# Substitutions in a minibinder against haemolysin XhlA

The target is haemolysin XhlA from Janthinobacterium.

Target sequence: MNEAYATDRLDKQQSANNAVRMDARLTKLETDREHDRQWFKTLEQRLGEGLDKVRTALRDESQLLRADLTQFRGDLRGDCHALRTELGDIRKHMHTHFLWFMGIQATTTFALLGLGAKALHMY

Starting minibinder sequence: SDSEKVKAEYARKVVEVLDKAEAESEEGKEVGQYVKQQLREGRSLSFVIILGIYLIERELGNKELGQELFDILLDFIKNLARARARDRAAQ

This is the structural model for those sequences.
């Protein structure tokens, strides 16, 4: 009775721990997406404030300059959107290039260690 | 044209900041070369700068260089607008 009860509670505790680990992974994924979302939202706010300062610096200039700034604001917003869409490919490219570099370095290191070990065994 | 001169001037300023990032670390070399390649492939300077800000701040954690690029972006837009006005006036 007490042994069967204790075993059942350990199984439930293990299942709860597995659920906590999965929830932590999902929370990390949501946190990474939310961090990027907030970074771009913050960047767009900074751009809006910065372009307002540029408009003030240009205030005595023609309507064509104000139209240009409106176009530039749209262009910058489009660039932010394009970057968000491309982030997966950009990160994959940089990750693959880094793994290639790390693989070459690890292979070279093991080759040098193997040659050194062989040299020691020759005597 | 004055517009093209401004684009060339600010492209050089962007490369100078990317050179600073490349000097800091191996990861910085990866970021700087990737961003420079986007510029060589003809991507707009504004996109290249935004990409540079993102990678420098998020991948390298260097908010100071990221701010430097952000300030370059605003200054570029201001001077590009002025250069376009001069080009239109000169016809």
């Amino acid at each position: 009775m007490n042994e069967a009860y204790a075993t059942d509670r350990l199984d439930k505790q293990q299942s709860a721990n597995n659920a906590v680990r999965m929830d932590a992974r999902l929370t990390k994924l949501e946190t990474d997406r939310e961090h990027d979302r907030q970074w771009f939202k913050t960047l767009e706010q900074r751009l809006g404030e910065g372009l307002d300062k540029v408009r003030t610096a240009l205030r005595d200039e023609s309507q064509l300059l104000r139209a240009d700034l409106t176009q530039f604001r749209g262009d910058l917003r489009g660039d932010c959107h394009a970057l968000r869409t491309e982030l997966g490919d950009i990160r994959k490219h940089m990750h693959t290039h880094f793994l290639w570099f790390m693989g070459i370095q690890a292979t070279t290191t093991f080759a040098l260690l193997g040659l050194g070990a062989k040299a020691l065994h020759m005597y | 044209s004055d517009s093209e001169k401004v684009k060339a001037e600010y492209a050089r300023k962007v490369v100078e900041v990317l050179d600073k990032a490349e000097a800091e670390s191996e990861e910085g070399k990866e970021v700087g070369q990737y961003v420079k390649q986007q510029l060589r492939e003809g991507r707009s300077l504004s996109f290249v700068i935004i990409l540079g800000i993102y990678l420098i701040e998020r991948e390298l954690g260097n908010k100071e260089l990221g701010q430097e690029l952000f300030d370059i972006l605003l200054d570029f837009i201001k001077n590009l607008a002025r250069a376009r006005a001069r080009d239109r006036a000169a016809q």

All structures and outcomes here are computed rather than measured, so real binding may differ.

1. Variant p.Arg58His, p.Leu74Ser, p.Arg82Tyr is predicted to be strongly affinity-lowering relative to the starting design. Originally, binder Arg58 and Arg82 form salt bridges with target Asp36 and Glu61, while binder Leu74 rests against target Gly50 and Leu51. The variant cannot be placed reliably on the target. Losing two charge pairs and a nonpolar contact together may explain this. The starting sequence remains the working design.

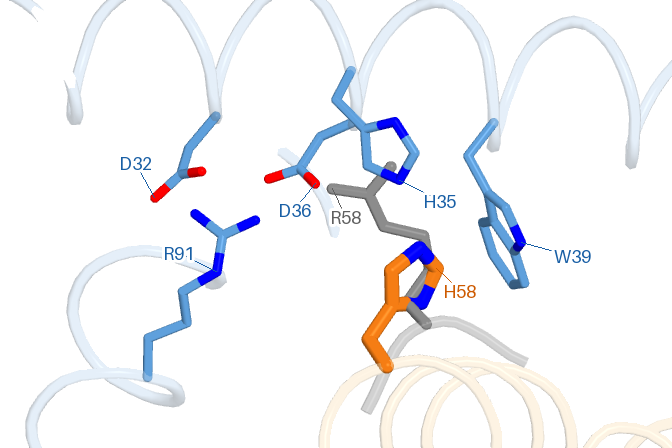
Binder p.Arg58His, with the old side chain in gray, the new in orange, and target residues including His35, Asp36 and Trp39 in blue. Dashes in these pictures mark polar contacts in a single prediction; the text counts only contacts that most of the models share.

2. The affinity of variant p.Tyr34Leu, p.Phe47Val, p.Leu74Gln is estimated to be far below that of the working design. The binder loses two rings: Tyr34, which covers target Ile90 and His93, and Phe47, which covers target Asp79, Ala82 and Leu83. Smaller side chains may leave these surfaces exposed, but no dependable complex emerges, and the effect of binder Gln74 cannot be separated.

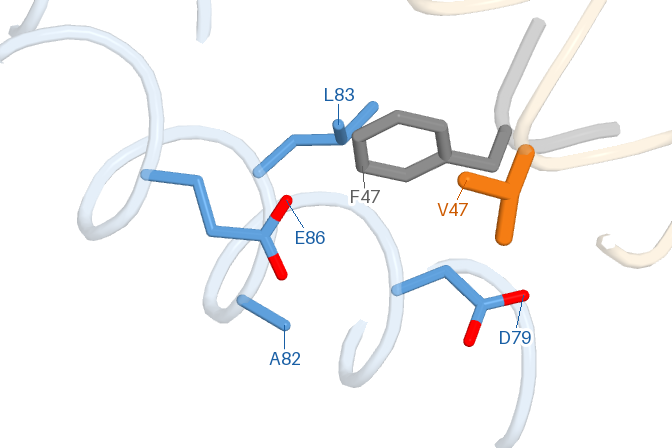
Binder p.Phe47Val beside target Asp79, Ala82, Leu83 and Glu86.

3. Variant p.Arg43His, p.Leu74Tyr, p.Ile77Met is expected to bind much less tightly than the working design. Binder Arg43 pairs with target Glu86, a salt bridge that a mostly neutral histidine is unlikely to keep. Binder Leu74 and Ile77 both meet target Leu51, where differently shaped replacements might fit poorly. The variant's placement is too uncertain to check either idea.

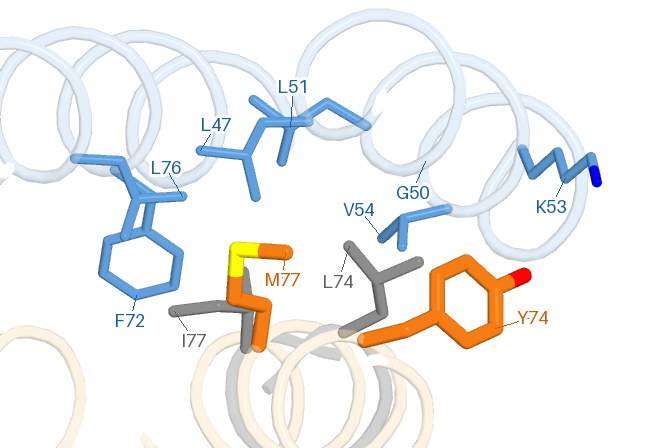
Binder p.Leu74Tyr and p.Ile77Met near target Gly50, Leu51, Val54 and Phe72.

4. Variant p.Ser46Val, p.Phe70Met, p.Lys78Tyr is modelled as affinity-lowering. Binder Val46 touches target Leu76 but lacks serine's hydrogen bond to target Asp79, and neighbouring binder Phe47 loses its backbone bond to that aspartate. Binder Met70 gives up target Leu43, while binder Tyr78 adds target Ala57. The new contacts apparently do not repay the losses, and the working design stays.

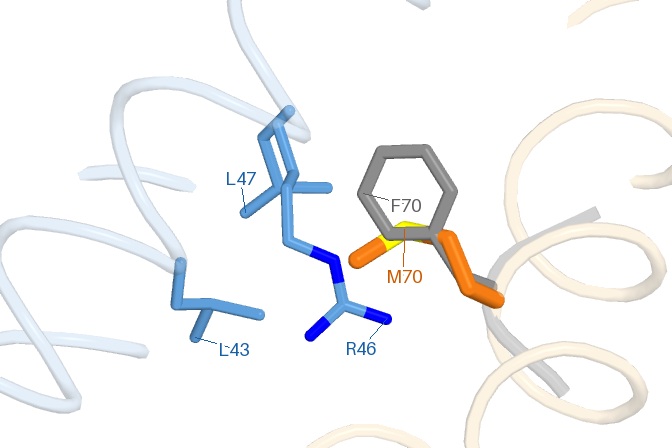
Binder p.Phe70Met with target Leu43, Arg46 and Leu47.

5. For variant p.Tyr34Phe, p.Arg40Lys, p.Phe47Tyr, estimated affinity is close to that of the working design. The new hydroxyl of binder Tyr47 hydrogen-bonds to target Glu86, and binder Phe34 adds target Met94; binder position 40 makes no lasting contact either way. Elsewhere, binder Glu59 loses its salt bridge to target Arg91. Gains and losses may cancel, and nothing is carried forward.

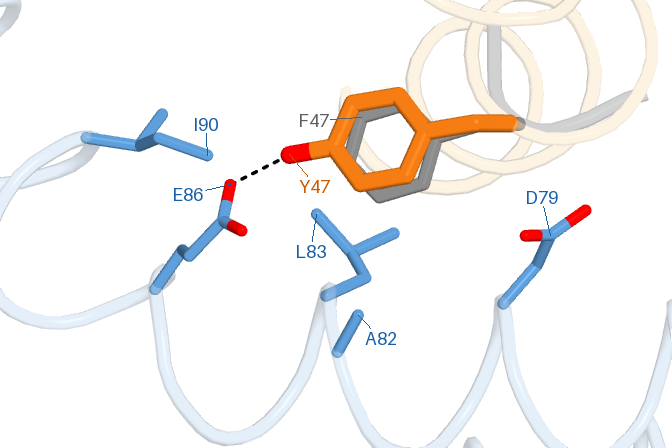
Binder p.Phe47Tyr among target Asp79, Ala82, Leu83 and Glu86.

6. Variant p.Ile50Pro, p.Leu80Val is predicted to bind far more weakly than the working design. Beforehand, binder Ile50 sits against target Cys80 and binder Leu80 against target Phe72; afterwards there is no trustworthy arrangement to inspect. Proline lacks the backbone amide hydrogen that a helix uses, so disruption of the binder's third helix is plausible, although the shorter valine may contribute.

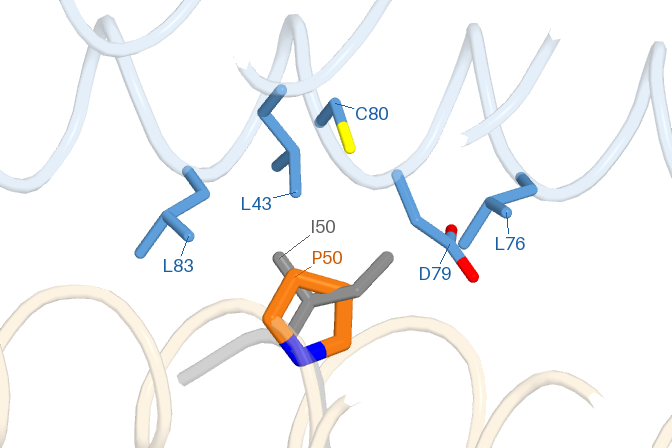
Binder p.Ile50Pro near target Leu76, Asp79, Cys80 and Leu83.

7. Variant p.Glu30Pro, p.Arg82Lys is computed to be affinity-preserving. In the binder's second helix, Glu30 hydrogen-bonds to target His97, whereas proline only grazes target Met94 and His97. Binder Lys82 keeps the contact with target Leu58 but not arginine's salt bridge to target Glu61. Neither polar link seems essential, and the working design is unchanged.

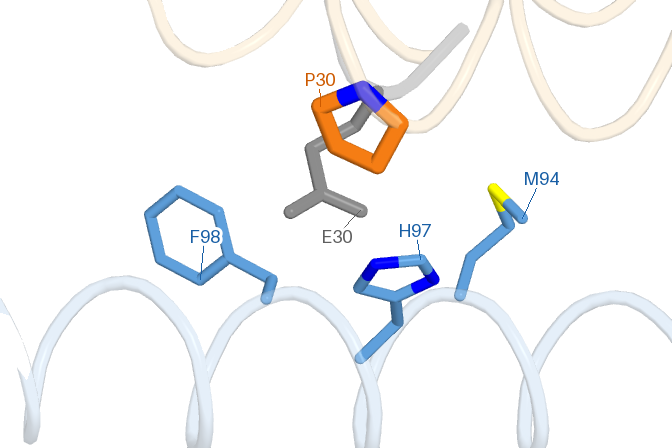
Binder p.Glu30Pro beside target Met94, His97 and Phe98.

8. The affinity of variant p.Phe70Ile, p.Arg88Lys is estimated to be near that of the working design. Binder Ile70 still meets target Leu43 and Arg46 but leaves target Leu47, which binder Leu73 picks up, perhaps in compensation. Binder Lys88 only brushes target Asp68, where arginine forms a salt bridge. Neither substitution is kept.

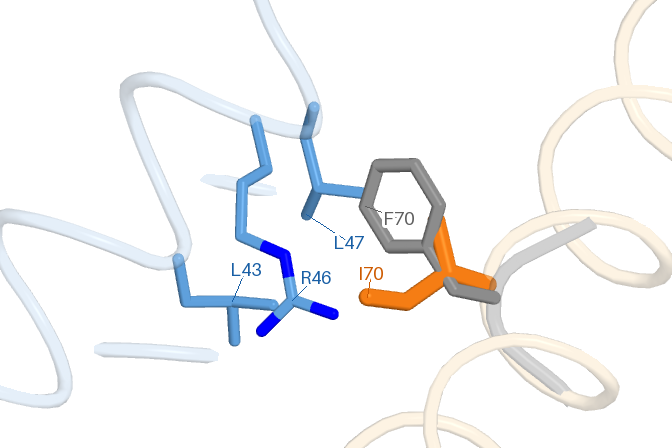
Binder p.Phe70Ile with target Leu43, Arg46 and Leu47.

9. Variant p.Glu30Pro, p.Arg43Glu, p.Glu57Leu is expected to bind much less tightly than the working design. Its position on the target is unresolved. Since binder Pro30 is tolerated in variant 7, suspicion falls on the other two substitutions. Binder Glu43 would face target Glu86 with a like charge, and binder Leu57 cannot reproduce glutamate's hydrogen bond to target Trp39 or its salt bridge to target Arg46.

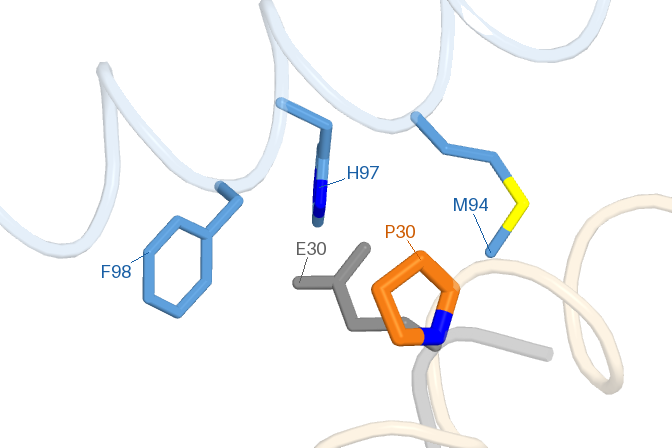
Binder p.Glu30Pro, overlaid on the earlier design's pose, near target Met94, His97 and Phe98.

10. Variant p.Ala85Gln, p.Ala89Glu is predicted to be affinity-enhancing. Near the end of the binder's fourth helix, Ala85 touches target Leu65. The longer glutamine keeps that contact and reaches target Ser62 with a hydrogen bond. Binder position 89 has no lasting contact before or after. The new bond is a plausible cause, though neither substitution is tested alone. Both enter the working design.

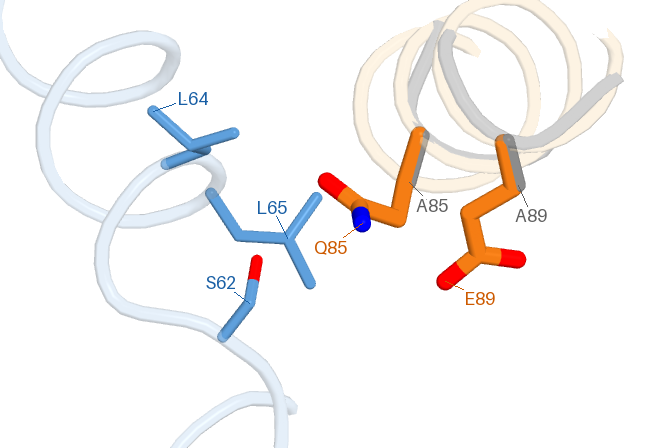
Binder p.Ala85Gln and p.Ala89Glu with target Ser62, Leu64 and Leu65.

11. For variant p.Phe47Tyr, p.Ile77Val, p.Arg82Lys, estimated affinity is higher than that of the working design. Binder Tyr47 retains phenylalanine's contacts and adds packing and a hydrogen bond with target Glu86, while binder Leu51 gains target Leu83. Binder Val77 still meets target Leu51 and Phe72. Binder Lys82 drops the salt bridge to target Glu61, and binder Gln85 slips off target Leu65. The tyrosine may help, but it also appears in variant 5 without a gain, so credit belongs to the combination. All three are carried forward.

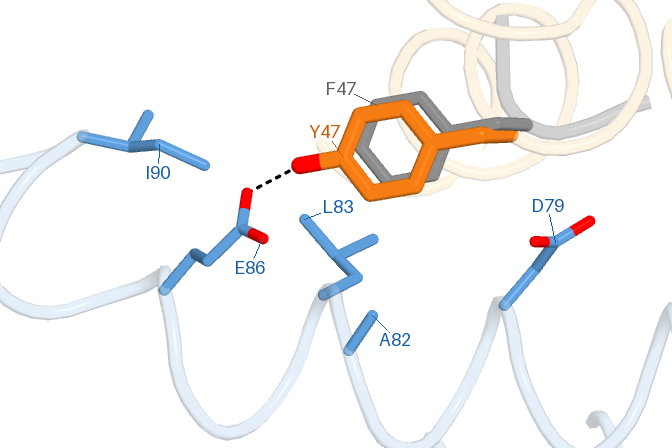
Binder p.Phe47Tyr with target Asp79, Ala82, Leu83, Glu86 and Ile90.

12. Variant p.Lys82Arg, p.Gln85Glu is modelled as binding less tightly than the working design. Binder position 82 lies against target Leu58 with either side chain, and binder position 85 only skims the surface around target Ser62 and Leu64 in both forms. These contacts do not explain the decline, and the variant is set aside.

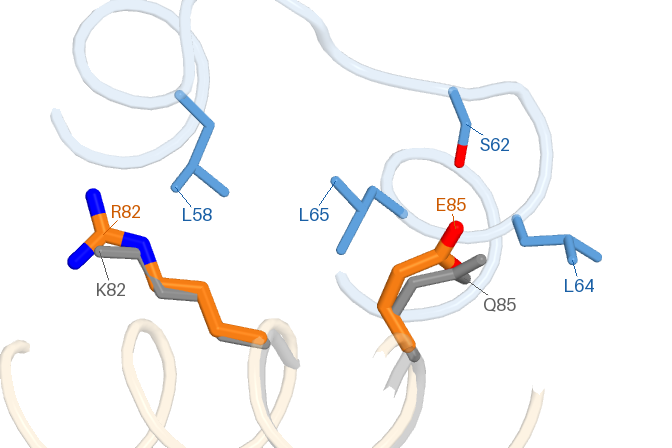
Binder p.Lys82Arg and p.Gln85Glu near target Leu58, Ser62, Leu64 and Leu65.

13. Variant p.Gln33Glu, p.Tyr34Phe, p.Lys82Arg is computed to be affinity-lowering. Binder position 33 makes no stable contact, binder Phe34 keeps target Ile90 and His93, and binder Arg82 regains the salt bridge to target Glu61. The contacts offer no clear cause. Both this variant and the previous one restore arginine and add a glutamate, so neither change can be blamed alone.

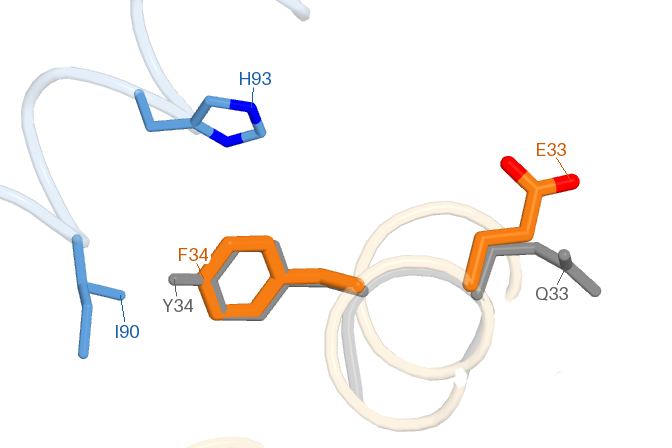
Binder p.Tyr34Phe and p.Gln33Glu with target Ile90 and His93.

14. The affinity of variant p.Ile56Leu, p.Asp71Asn is estimated to be similar to that of the working design. These binder positions, in the third and fourth helices, do not engage the target steadily in either form, which fits the result. A salt bridge from binder Glu59 to target Arg91 returns without evident benefit, and the substitutions are not retained.

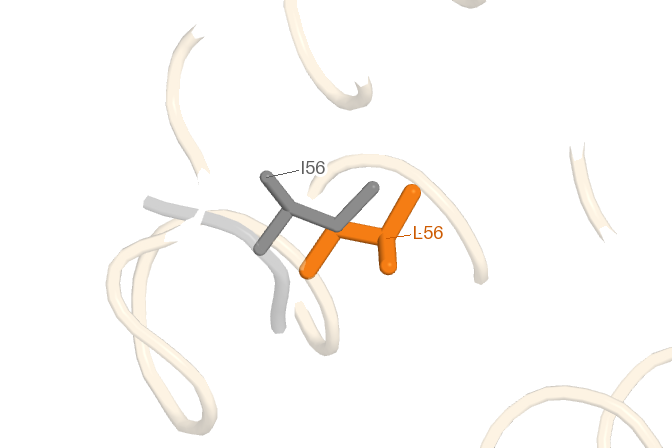
Binder p.Ile56Leu, with no target residue near enough to draw.

15. Variant p.Ile50Leu, p.Phe70Ile, p.Val77Pro is predicted to bind far less tightly than the working design. Binder Leu50 spreads onto target Leu76 and Asp79, but binder Tyr47 loses its backbone bond to that aspartate. Binder Ile70 keeps only target Leu43, and binder Pro77 trades target Leu51 for Leu69. Because Ile70 is tolerated in variant 8, a proline distorting the binder's fourth helix is a likelier cause, though Leu50 may share the blame.

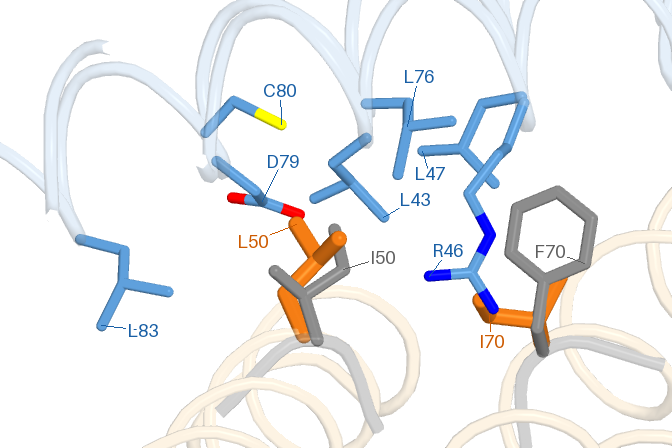
Binder p.Ile50Leu and p.Phe70Ile among target Leu43, Arg46, Leu76, Asp79 and Cys80.

16. Variant p.Asp71Asn, p.Asp75Glu is expected to be affinity-preserving. Both substitutions are conservative and lie in the binder's fourth helix, without persistent target contacts before or after. Elsewhere, binder Glu30 stops resting on target His97, at no apparent cost. The working design stays as it is.

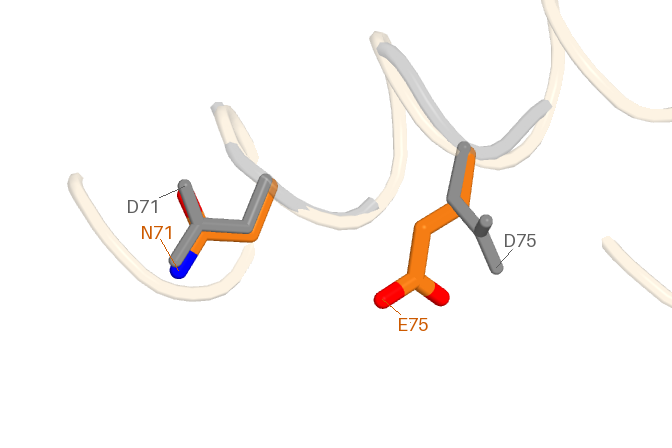
Binder p.Asp71Asn and p.Asp75Glu, with no target residue close enough to show.

17. For variant p.Glu30Lys, p.Phe70His, p.Lys78Glu, estimated affinity is far lower than that of the working design. Beforehand, binder Glu30 touches target Met94 and His97, binder Phe70 covers target Leu43, Arg46 and Leu47, and binder Lys78 lies along target Val54 and Leu58. Polar histidine may suit the leucine patch poorly, but with two charge reversals alongside it and no reliable complex, the cause remains open.

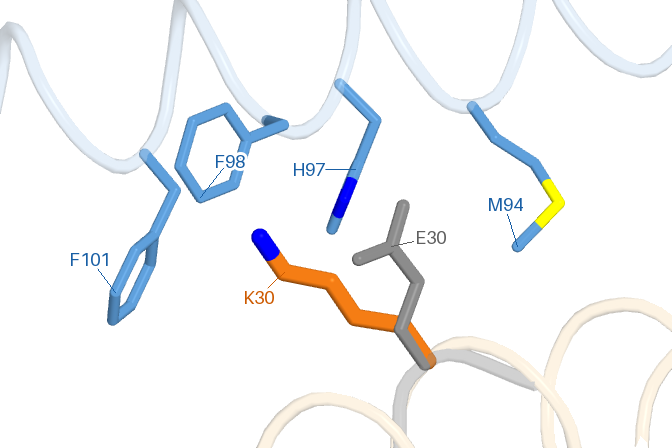
Binder p.Glu30Lys, overlaid on the earlier design's pose, near target Met94, His97, Phe98 and Phe101.

18. Variant p.Ile53Phe, p.Leu74Thr, p.Ala81His is modelled as binding about as tightly as the working design. Binder Phe53 extends from target Trp39 to Leu43 and Arg46, and binder Thr74 keeps target Gly50. Where alanine hardly reaches the target, binder His81 meets target Leu58 and Leu65 and hydrogen-bonds to target Asp68. Losses elsewhere, including the bond from binder Glu57 to target Trp39, may offset these gains. The variant is not adopted.

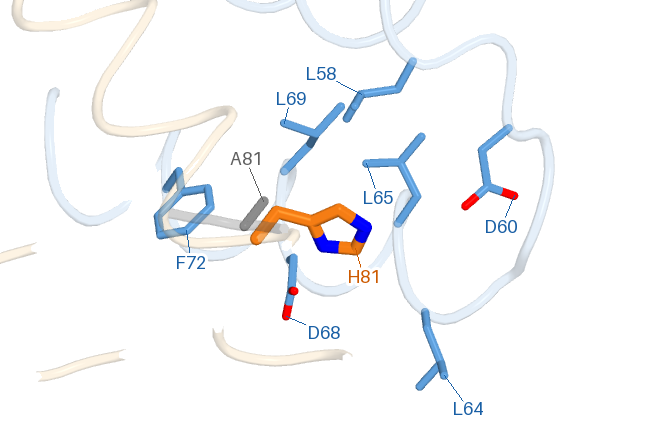
Binder p.Ala81His among target Leu58, Leu65, Asp68 and Phe72.

The best design overall is variant 11, which carries p.Phe47Tyr, p.Ile77Val, p.Arg82Lys, p.Ala85Gln and p.Ala89Glu. It is predicted to bind far better than the starting design, and its interface is modelled with confidence.

Final sequence: SDSEKVKAEYARKVVEVLDKAEAESEEGKEVGQYVKQQLREGRSLSYVIILGIYLIERELGNKELGQELFDILLDFVKNLAKARQRDREAQ

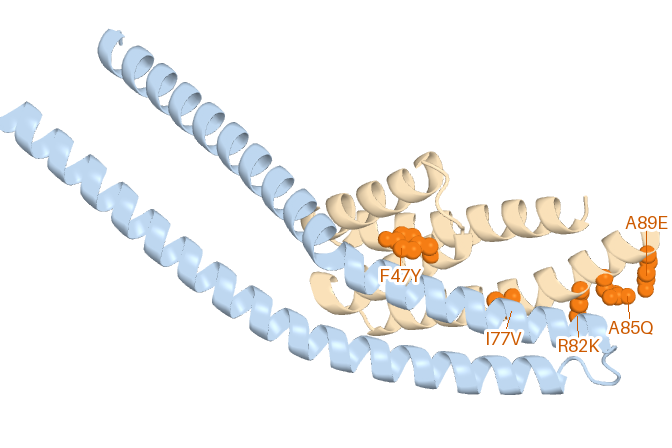
The final complex, with the target in pale blue, the binder in pale orange and the side chains that differ from the start as orange spheres.

The predictions favor a binder whose third and fourth helices lay nonpolar side chains along the target's helices, supported by polar partners. In the third helix, binder Ser46 and the backbone of Tyr47 hydrogen-bond to target Asp79, while the tyrosine side chain reaches target Glu86. Binder Tyr54, never varied, supplies a ring against target Trp39, Phe40 and Leu87. Complementary charges pair binder Arg43, Glu57, Arg58 and Arg84 with target Glu86, Arg46, Asp36 and Asp68, respectively.

The favored designs also keep an aromatic ring at binder position 34 and nonpolar side chains at binder positions 50, 70, 77 and 80. Binder Lys82, Gln85 and Glu89 belong to the best combination, though their separate contributions are unknown. At binder position 74, leucine or threonine is accommodated, while serine, glutamine and tyrosine appear only in combinations with much weaker predicted binding.

The predictions argue against proline at binder positions 50 and 77, although it is tolerated at 30, and against losing the hydrogen bonds to target Asp79 or stripping several charge pairs at once. Because every variant combines substitutions, these preferences are inferences, and an added contact does not by itself promise higher predicted affinity.